Engineer: The site has a leucine set between arginines on a helix of the target, a gp16 family protein from Enterobacteriaceae. Our binder is a nanobody, numbered sequentially along its chain.

Target: MRANTIKLIHVARRSLGLDDETYRSMLASVVPGKSSCRDMSDAQLNKVLETMKTRGFSPVPRPKPVVPAGIAGKIRTIWTVMHRQGFVTRNDDAAIDAYVRRITRLRNGGEGVAKLVWLRDDHAMAVLETLKKWHMRCMLEHLPGNGLKPTYERTCERYQQLQSK

Starting binder: QVQLVESGGGLVQAGGSLRLSCAASGSIGGASASGWYRQAPGKQRELVAAIFDDGGTNYADSVKGRFTLSRDNAKNTVYLQMNSLKPEDTAVYYCNVVSIDEYWGQGTQVTVSS

A model of the two together, with the target as the first chain:
Amino acid sequence: MRANTIKLIHVARRSLGLDDETYRSMLASVVPGKSSCRDMSDAQLNKVLETMKTRGFSPVPRPKPVVPAGIAGKIRTIWTVMHRQGFVTRNDDAAIDAYVRRITRLRNGGEGVAKLVWLRDDHAMAVLETLKKWHMRCMLEHLPGNGLKPTYERTCERYQQLQSK
Amino acid sequence: QVQLVESGGGLVQAGGSLRLSCAASGSIGGASASGWYRQAPGKQRELVAAIFDDGGTNYADSVKGRFTLSRDNAKNTVYLQMNSLKPEDTAVYYCNVVSIDEYWGQGTQVTVSS
Repeated sequence: MRANTIKLIHVARRSLGLDDETYRSMLASVVPGKSSCRDMSDAQLNKVLETMKTRGFSPVPRPKPVVPAGIAGKIRTIWTVMHRQGFVTRNDDAAIDAYVRRITRLRNGGEGVAKLVWLRDDHAMAVLETLKKWHMRCMLEHLPGNGLKPTYERTCERYQQLQSK
Repeated sequence: QVQLVESGGGLVQAGGSLRLSCAASGSIGGASASGWYRQAPGKQRELVAAIFDDGGTNYADSVKGRFTLSRDNAKNTVYLQMNSLKPEDTAVYYCNVVSIDEYWGQGTQVTVSS
């Protein structure tokens, strides 16, 4: 039904964090020549909704995306460890997504990336490295100095040994 | 509770310079990123400049080449050097620090007269 499809597109727009200019550019890229849902046929509306549901949004012709599921998985793993260690209070997608949005907003100057799974390669690596540095600093505050330059993996091992008792 | 204290704002003639400072007055556990936003009357708040743990920076196009962000890790302070100021730079400037949580300063007024 047309009205339900339009409602779902607006829900998806809000969920993806699209401002008006980005939203209208996306509509025009999916249905050339049209920048409003009211100008679209039911088939065109369904194409827009399908695109928003199953793929990341891009207002420009995009190269084939490489979505590094492994990087997103590493971020989730580190977050789960940090939650278990008491460094973060929540371990759910909303909390991780909020962190991702805060960091990416600073890097792109706009609304940021609303969901972890929407990160592109370069942004995903940057978020991962930022989170690892944060996690290492949290652990080091509880570890005595040992005169060696810390590494993330070594710090994780030392902190786990402290927690094993 | 972390508090961010901005200083260095004020009134300056077009073409002039100001340096804003943002000092953290509590433990933040090491910030992942720090930066400045600004909000002019009747406009939405916009990013001006950010600096990250890896030393990378991001500047708004409207300030690139005129503003320089730096930090002093020993003092837990971030600086924004603003040169060649224009009346369009008039705004309240807010310090923003992002760790696992997000912190904001109360804002400092910058007014650039023509």

Analyst: That leucine is the target's L106, and the binder's Y37, L47, A50, F52 and V98 gather around it. All structures and outcomes here come from computational prediction, not from an assay. Each variant is compared with the reference, the best design so far.

Engineer: The binder's F52, in CDR2, rests against the target's L106 and R107. How does F52Y affect affinity?

Analyst: Predicted affinity is much lower. The variant has no reliable pose, so I can only infer that the added hydroxyl fits poorly there.

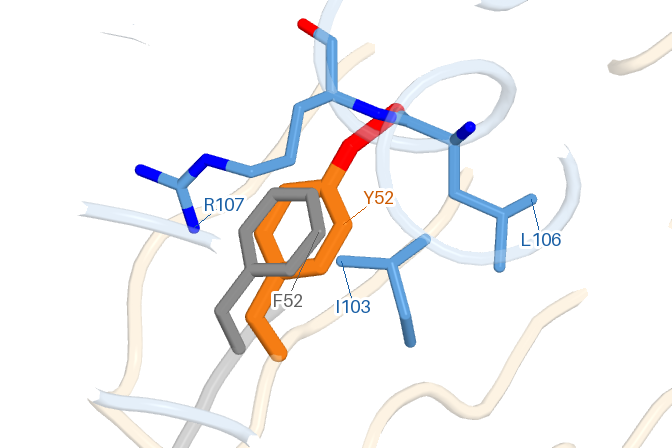
F52Y beside the target's I103, L106 and R107, with the old side chain gray, the new one orange and target residues blue. Dashes in these pictures mark polar contacts in a single prediction; the text goes by what most predictions agree on, which may be fewer bonds.

Engineer: D101, in CDR3, only grazes the target's R102. What does D101A do?

Analyst: Computed binding is about unchanged. Alanine grazes R102 too, so the carboxylate seems to contribute little.

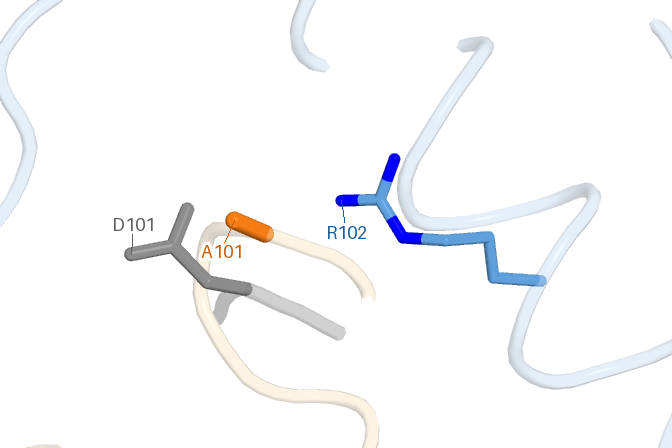
D101A beside the target's R102.

Engineer: Would F52N, putting a small amide where the ring meets L106 and R107, change the interaction?

Analyst: It is expected to weaken it, and no dependable pose emerges. Asparagine probably cannot replace the ring's nonpolar surface.

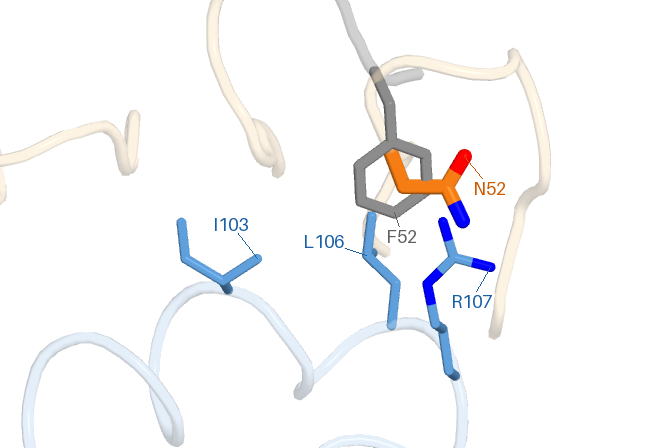
F52N with the target's I103, L106 and R107.

Engineer: A33, in CDR1, lightly brushes the target's L106. How does A33T compare?

Analyst: Its predicted affinity is far lower, with an uncertain pose. A branched side chain may be too bulky here.

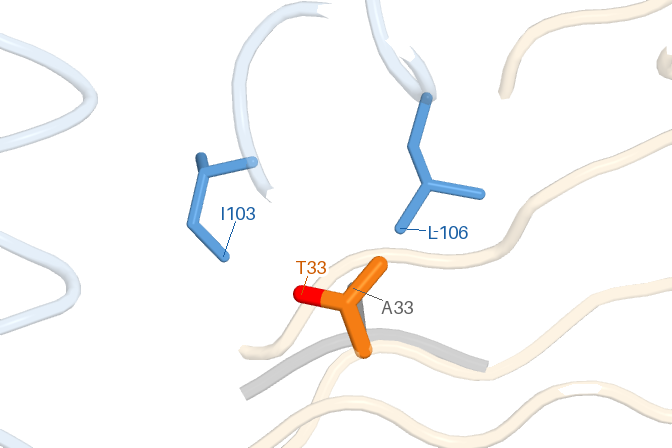
A33T, laid onto the earlier design's pose, near the target's I103 and L106.

Engineer: S32, also in CDR1, skims the target's Y99, I103, T130, W134 and R137. What about S32P?

Analyst: Predicted binding increases, and this becomes the reference. Proline packs against Y99, T130 and W134, and the binder's D53 gains contact with T130. The binder's A31 loses its backbone hydrogen bond to R137, and its I100 leaves the target's W79. Proline's ring probably fills the aromatic patch better while stiffening the loop.

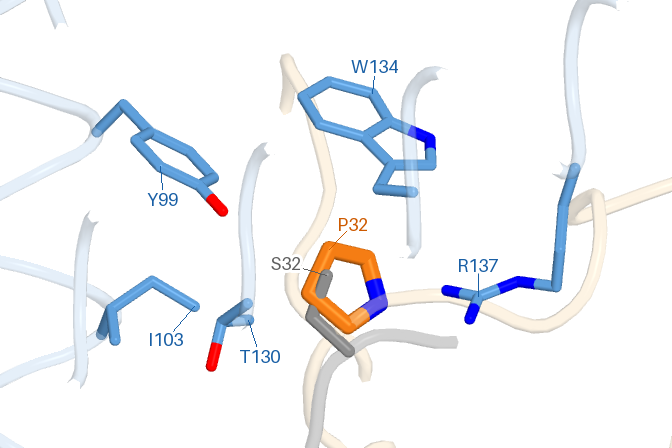
S32P among the target's Y99, I103, T130, W134 and R137.

Engineer: With P32 in place, F52 still lies on L106 and R107. What does F52Y do now?

Analyst: It greatly weakens the modelled interaction, again leaving no trustworthy pose. The hydroxyl seems unwelcome in either background.

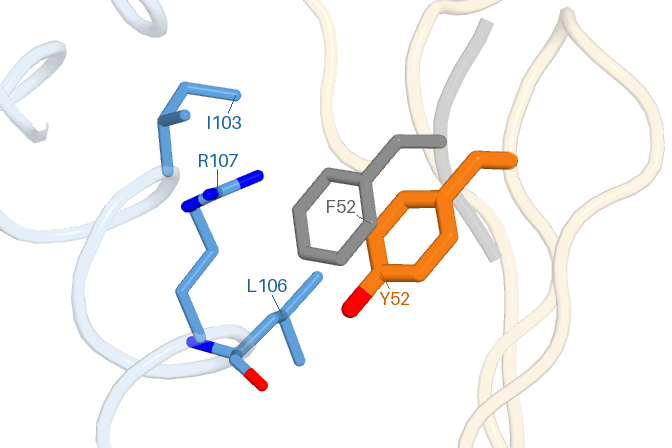
F52Y near the target's I103, L106 and R107.

Engineer: A33 makes slight contact with the target's I103 and L106. How does A33G fare?

Analyst: Predicted affinity is lower. Glycine keeps those faint contacts, but the binder's D53 loses its packing on the target's T130 and K133. Added flexibility may unsettle the neighboring loop.

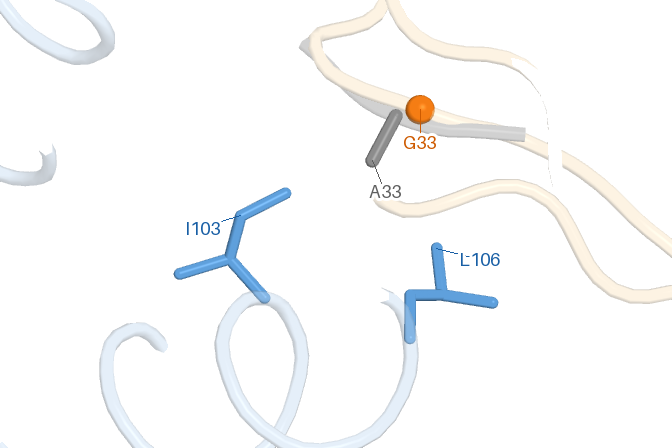
A33G beside the target's I103 and L106.

Engineer: S99, in CDR3, leans on the target's W134. What is the effect of S99G?

Analyst: Computed binding decreases. Glycine gives up W134 and only brushes the target's Y99 and R102. The binder's A31 reaches W134 and I100 regains W79, but that apparently cannot make up for the missing side chain or a looser backbone.

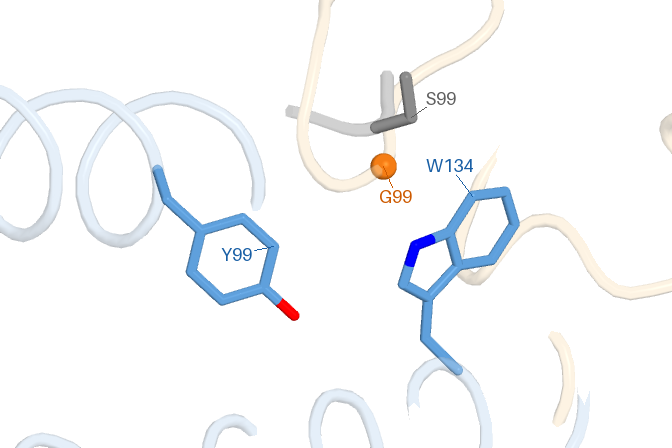
S99G near the target's Y99 and W134.

Engineer: I100, in CDR3, contacts the target's V88 and W134, and its backbone hydrogen-bonds to R102. Would I100L change the interaction?

Analyst: It is predicted to weaken it sharply, with no convincing pose. The two are isomers, so shape is a likelier cause than hydrophobicity.

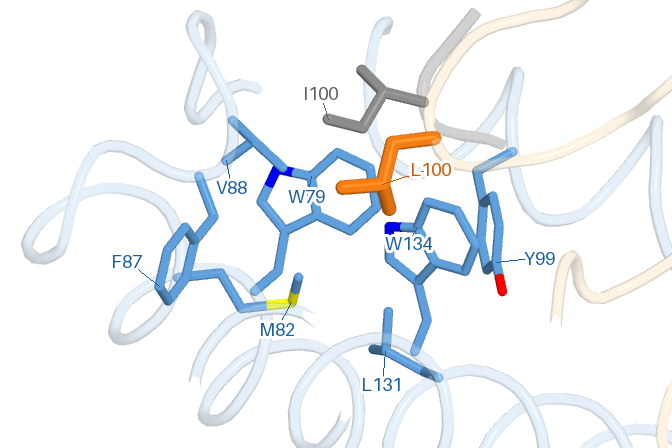
I100L with the target's W79, M82, F87, V88, Y99, L131 and W134.

Engineer: A50, in CDR2, sits against the target's L106. How does A50L compare?

Analyst: Expected affinity is much lower, and the pose is unresolved. The larger side chain probably takes space that L106 needs.

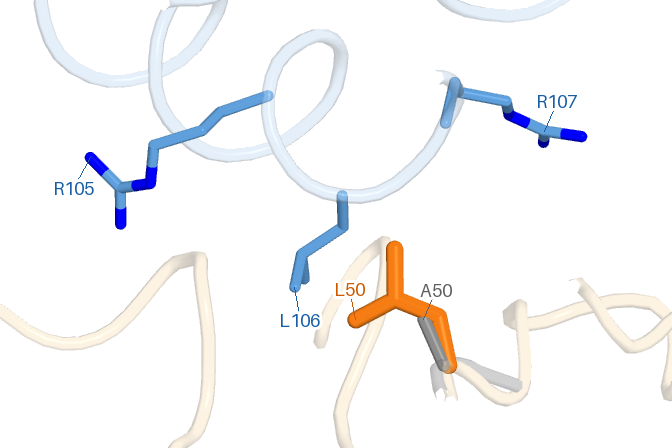
A50L, laid onto the earlier design's pose, by the target's R105, L106 and R107.

Engineer: And F52W, a larger ring where phenylalanine meets L106 and R107?

Analyst: Predicted binding decreases, without a reliable pose. Tyrosine, asparagine and tryptophan all fall short, which suggests a need for a nonpolar ring of phenylalanine's size.

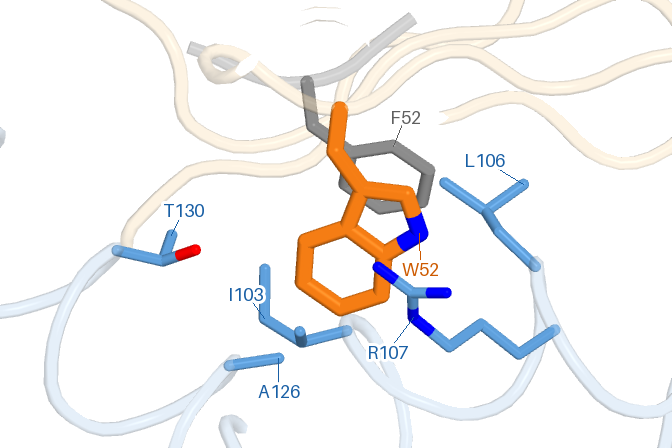
F52W with the target's I103, L106, R107, A126 and T130.

Engineer: D101 has only its glancing contact with the target's R102. What would D101R do?

Analyst: It strengthens the modelled interaction and joins P32 in the reference. Arginine still only grazes R102, but the binder's S99 gains a backbone hydrogen bond to it. Since alanine made no real difference, removing the negative charge is not a sufficient explanation. A small shift of CDR3 may be responsible.

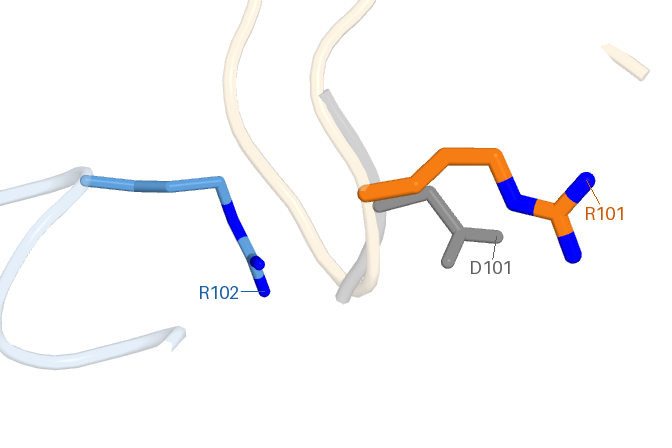
D101R beside the target's R102.

Engineer: In this reference, I100 keeps V88, W134 and its backbone bond to R102. How does I100L compare here?

Analyst: Predicted affinity is far lower. This time there is a pose, in which leucine keeps those contacts and adds the target's W79. The contacts don't explain the drop.

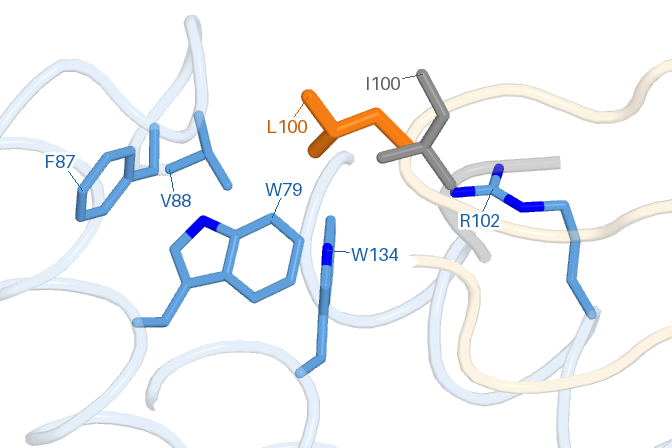
I100L among the target's W79, F87, V88, R102 and W134.

Engineer: What about I100E, placing a charge where isoleucine meets V88 and W134?

Analyst: Computed binding increases greatly, making this the reference. Glutamate leaves W134, packs on the target's W79, V88 and T89, and keeps the backbone bond to R102. It also hydrogen-bonds to the T89 side chain and the backbone of T89 and R90. Its carbon stem apparently supplies packing while its tip reaches polar groups that isoleucine and leucine cannot bond with.

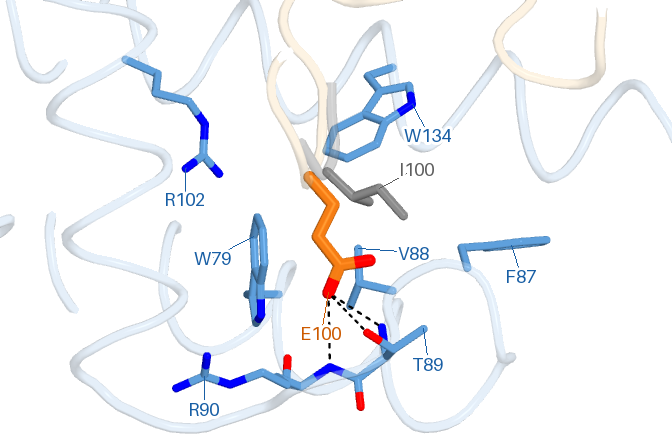
I100E with the target's W79, F87, V88, T89, R90, R102 and W134.

Engineer: With E100 present, A33 still just brushes I103 and L106. Would A33G change the interaction?

Analyst: The prediction shows little change, and the faint contacts persist. This substitution was costly earlier, so the improved CDR3 may now make up for a looser CDR1. The reference keeps alanine.

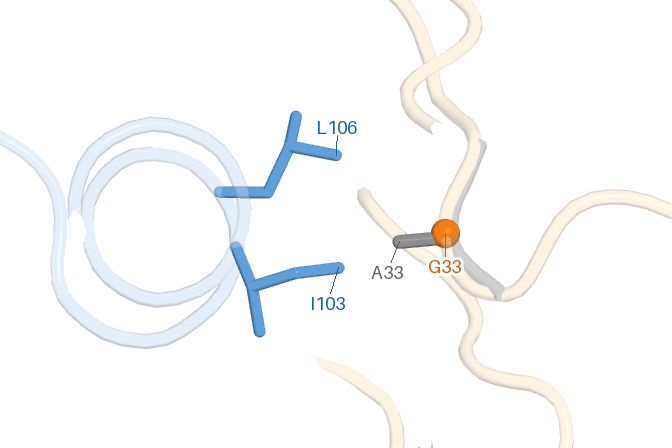
A33G near the target's I103 and L106, with the old binder laid onto the new pose.

Engineer: E100 packs on W79, V88 and T89 and bonds to T89, R90 and R102. How does E100Q compare?

Analyst: Predicted affinity is comparable, so E100 stays. Glutamine retains W79, V88 and the bonds to T89 and R102, but loses the T89 packing and trades the backbone of R90 for that of the target's F87. Reach and hydrogen bonding seem to matter more than charge.

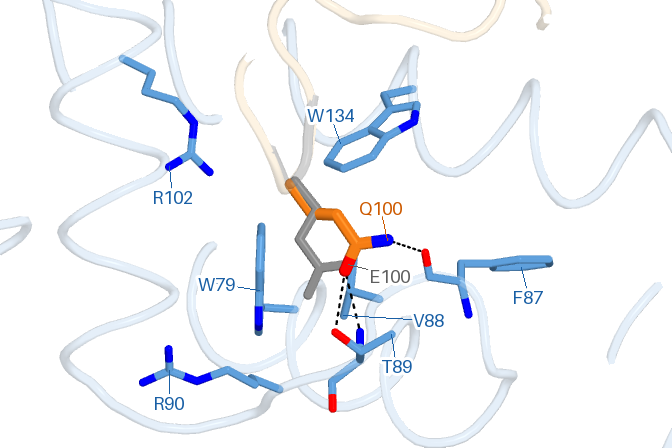
E100Q with the target's W79, F87, V88, T89, R90, R102 and W134.

Engineer: S99 still rests on the target's W134. What is the effect of S99T?

Analyst: Modelled binding is essentially unchanged, and serine stays. Threonine also packs on W134, so either small side chain appears sufficient.

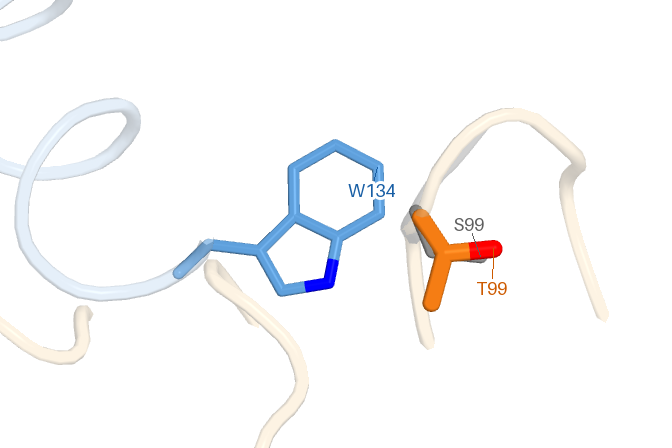
S99T beside the target's W134.

Engineer: G30, in CDR1, hydrogen-bonds through its backbone to the target's R137. Would G30A alter the interaction?

Analyst: It is not expected to, and glycine stays. Alanine keeps the bond and adds packing on R137, while the binder's D53 loses contact with K133. These may cancel out.

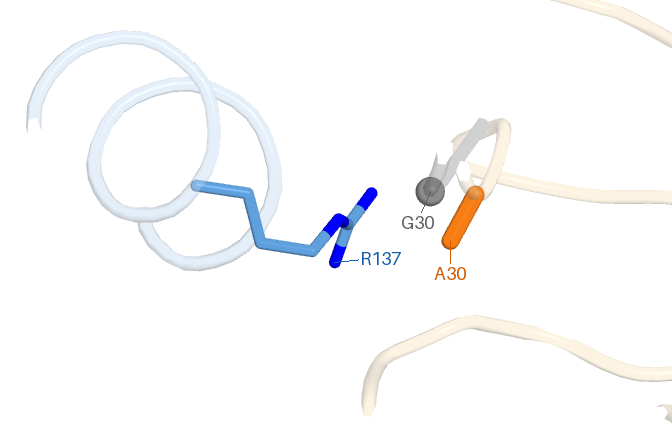
G30A beside the target's R137.

Engineer: Which design is best overall?

Analyst: The one carrying S32P, D101R and I100E. It is predicted to bind far better than the start, with a confidently modelled interface.

Final binder: QVQLVESGGGLVQAGGSLRLSCAASGSIGGAPASGWYRQAPGKQRELVAAIFDDGGTNYADSVKGRFTLSRDNAKNTVYLQMNSLKPEDTAVYYCNVVSEREYWGQGTQVTVSS

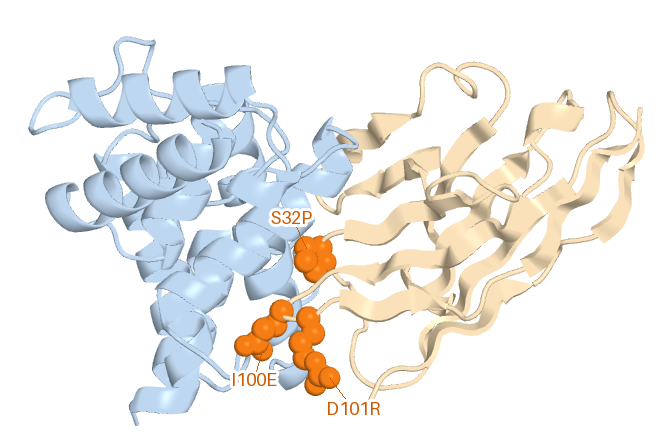
The whole final complex, with the target pale blue, the binder pale orange and side chains that differ from the start as orange spheres.

Engineer: What does this target want from a binder?

Analyst: The predictions favor a close nonpolar fit around the target's L106, made by the binder's Y37, L47, A50, F52 and V98, with position 50 small and phenylalanine at 52. They favor proline at 32 against the target's Y99, I103 and W134, and serine or threonine at 99 against W134. At 100 they favor glutamate or glutamine, long enough to hydrogen-bond with the target's loop around T89. Arginine is preferred at 101, though its role seems indirect.

In the model, the binder's D53, D54 and E102 form salt bridges with the target's R137, R107 and R105 respectively, and the binder's G30 and N58 add hydrogen bonds. No variant tests those acids or N58.

The predictions argue against extra bulk at 33 or 50, tyrosine, tryptophan or asparagine at 52, glycine at 99 and leucine at 100. Glycine at 33 offers no predicted gain and can be costly, depending on the rest of the binder.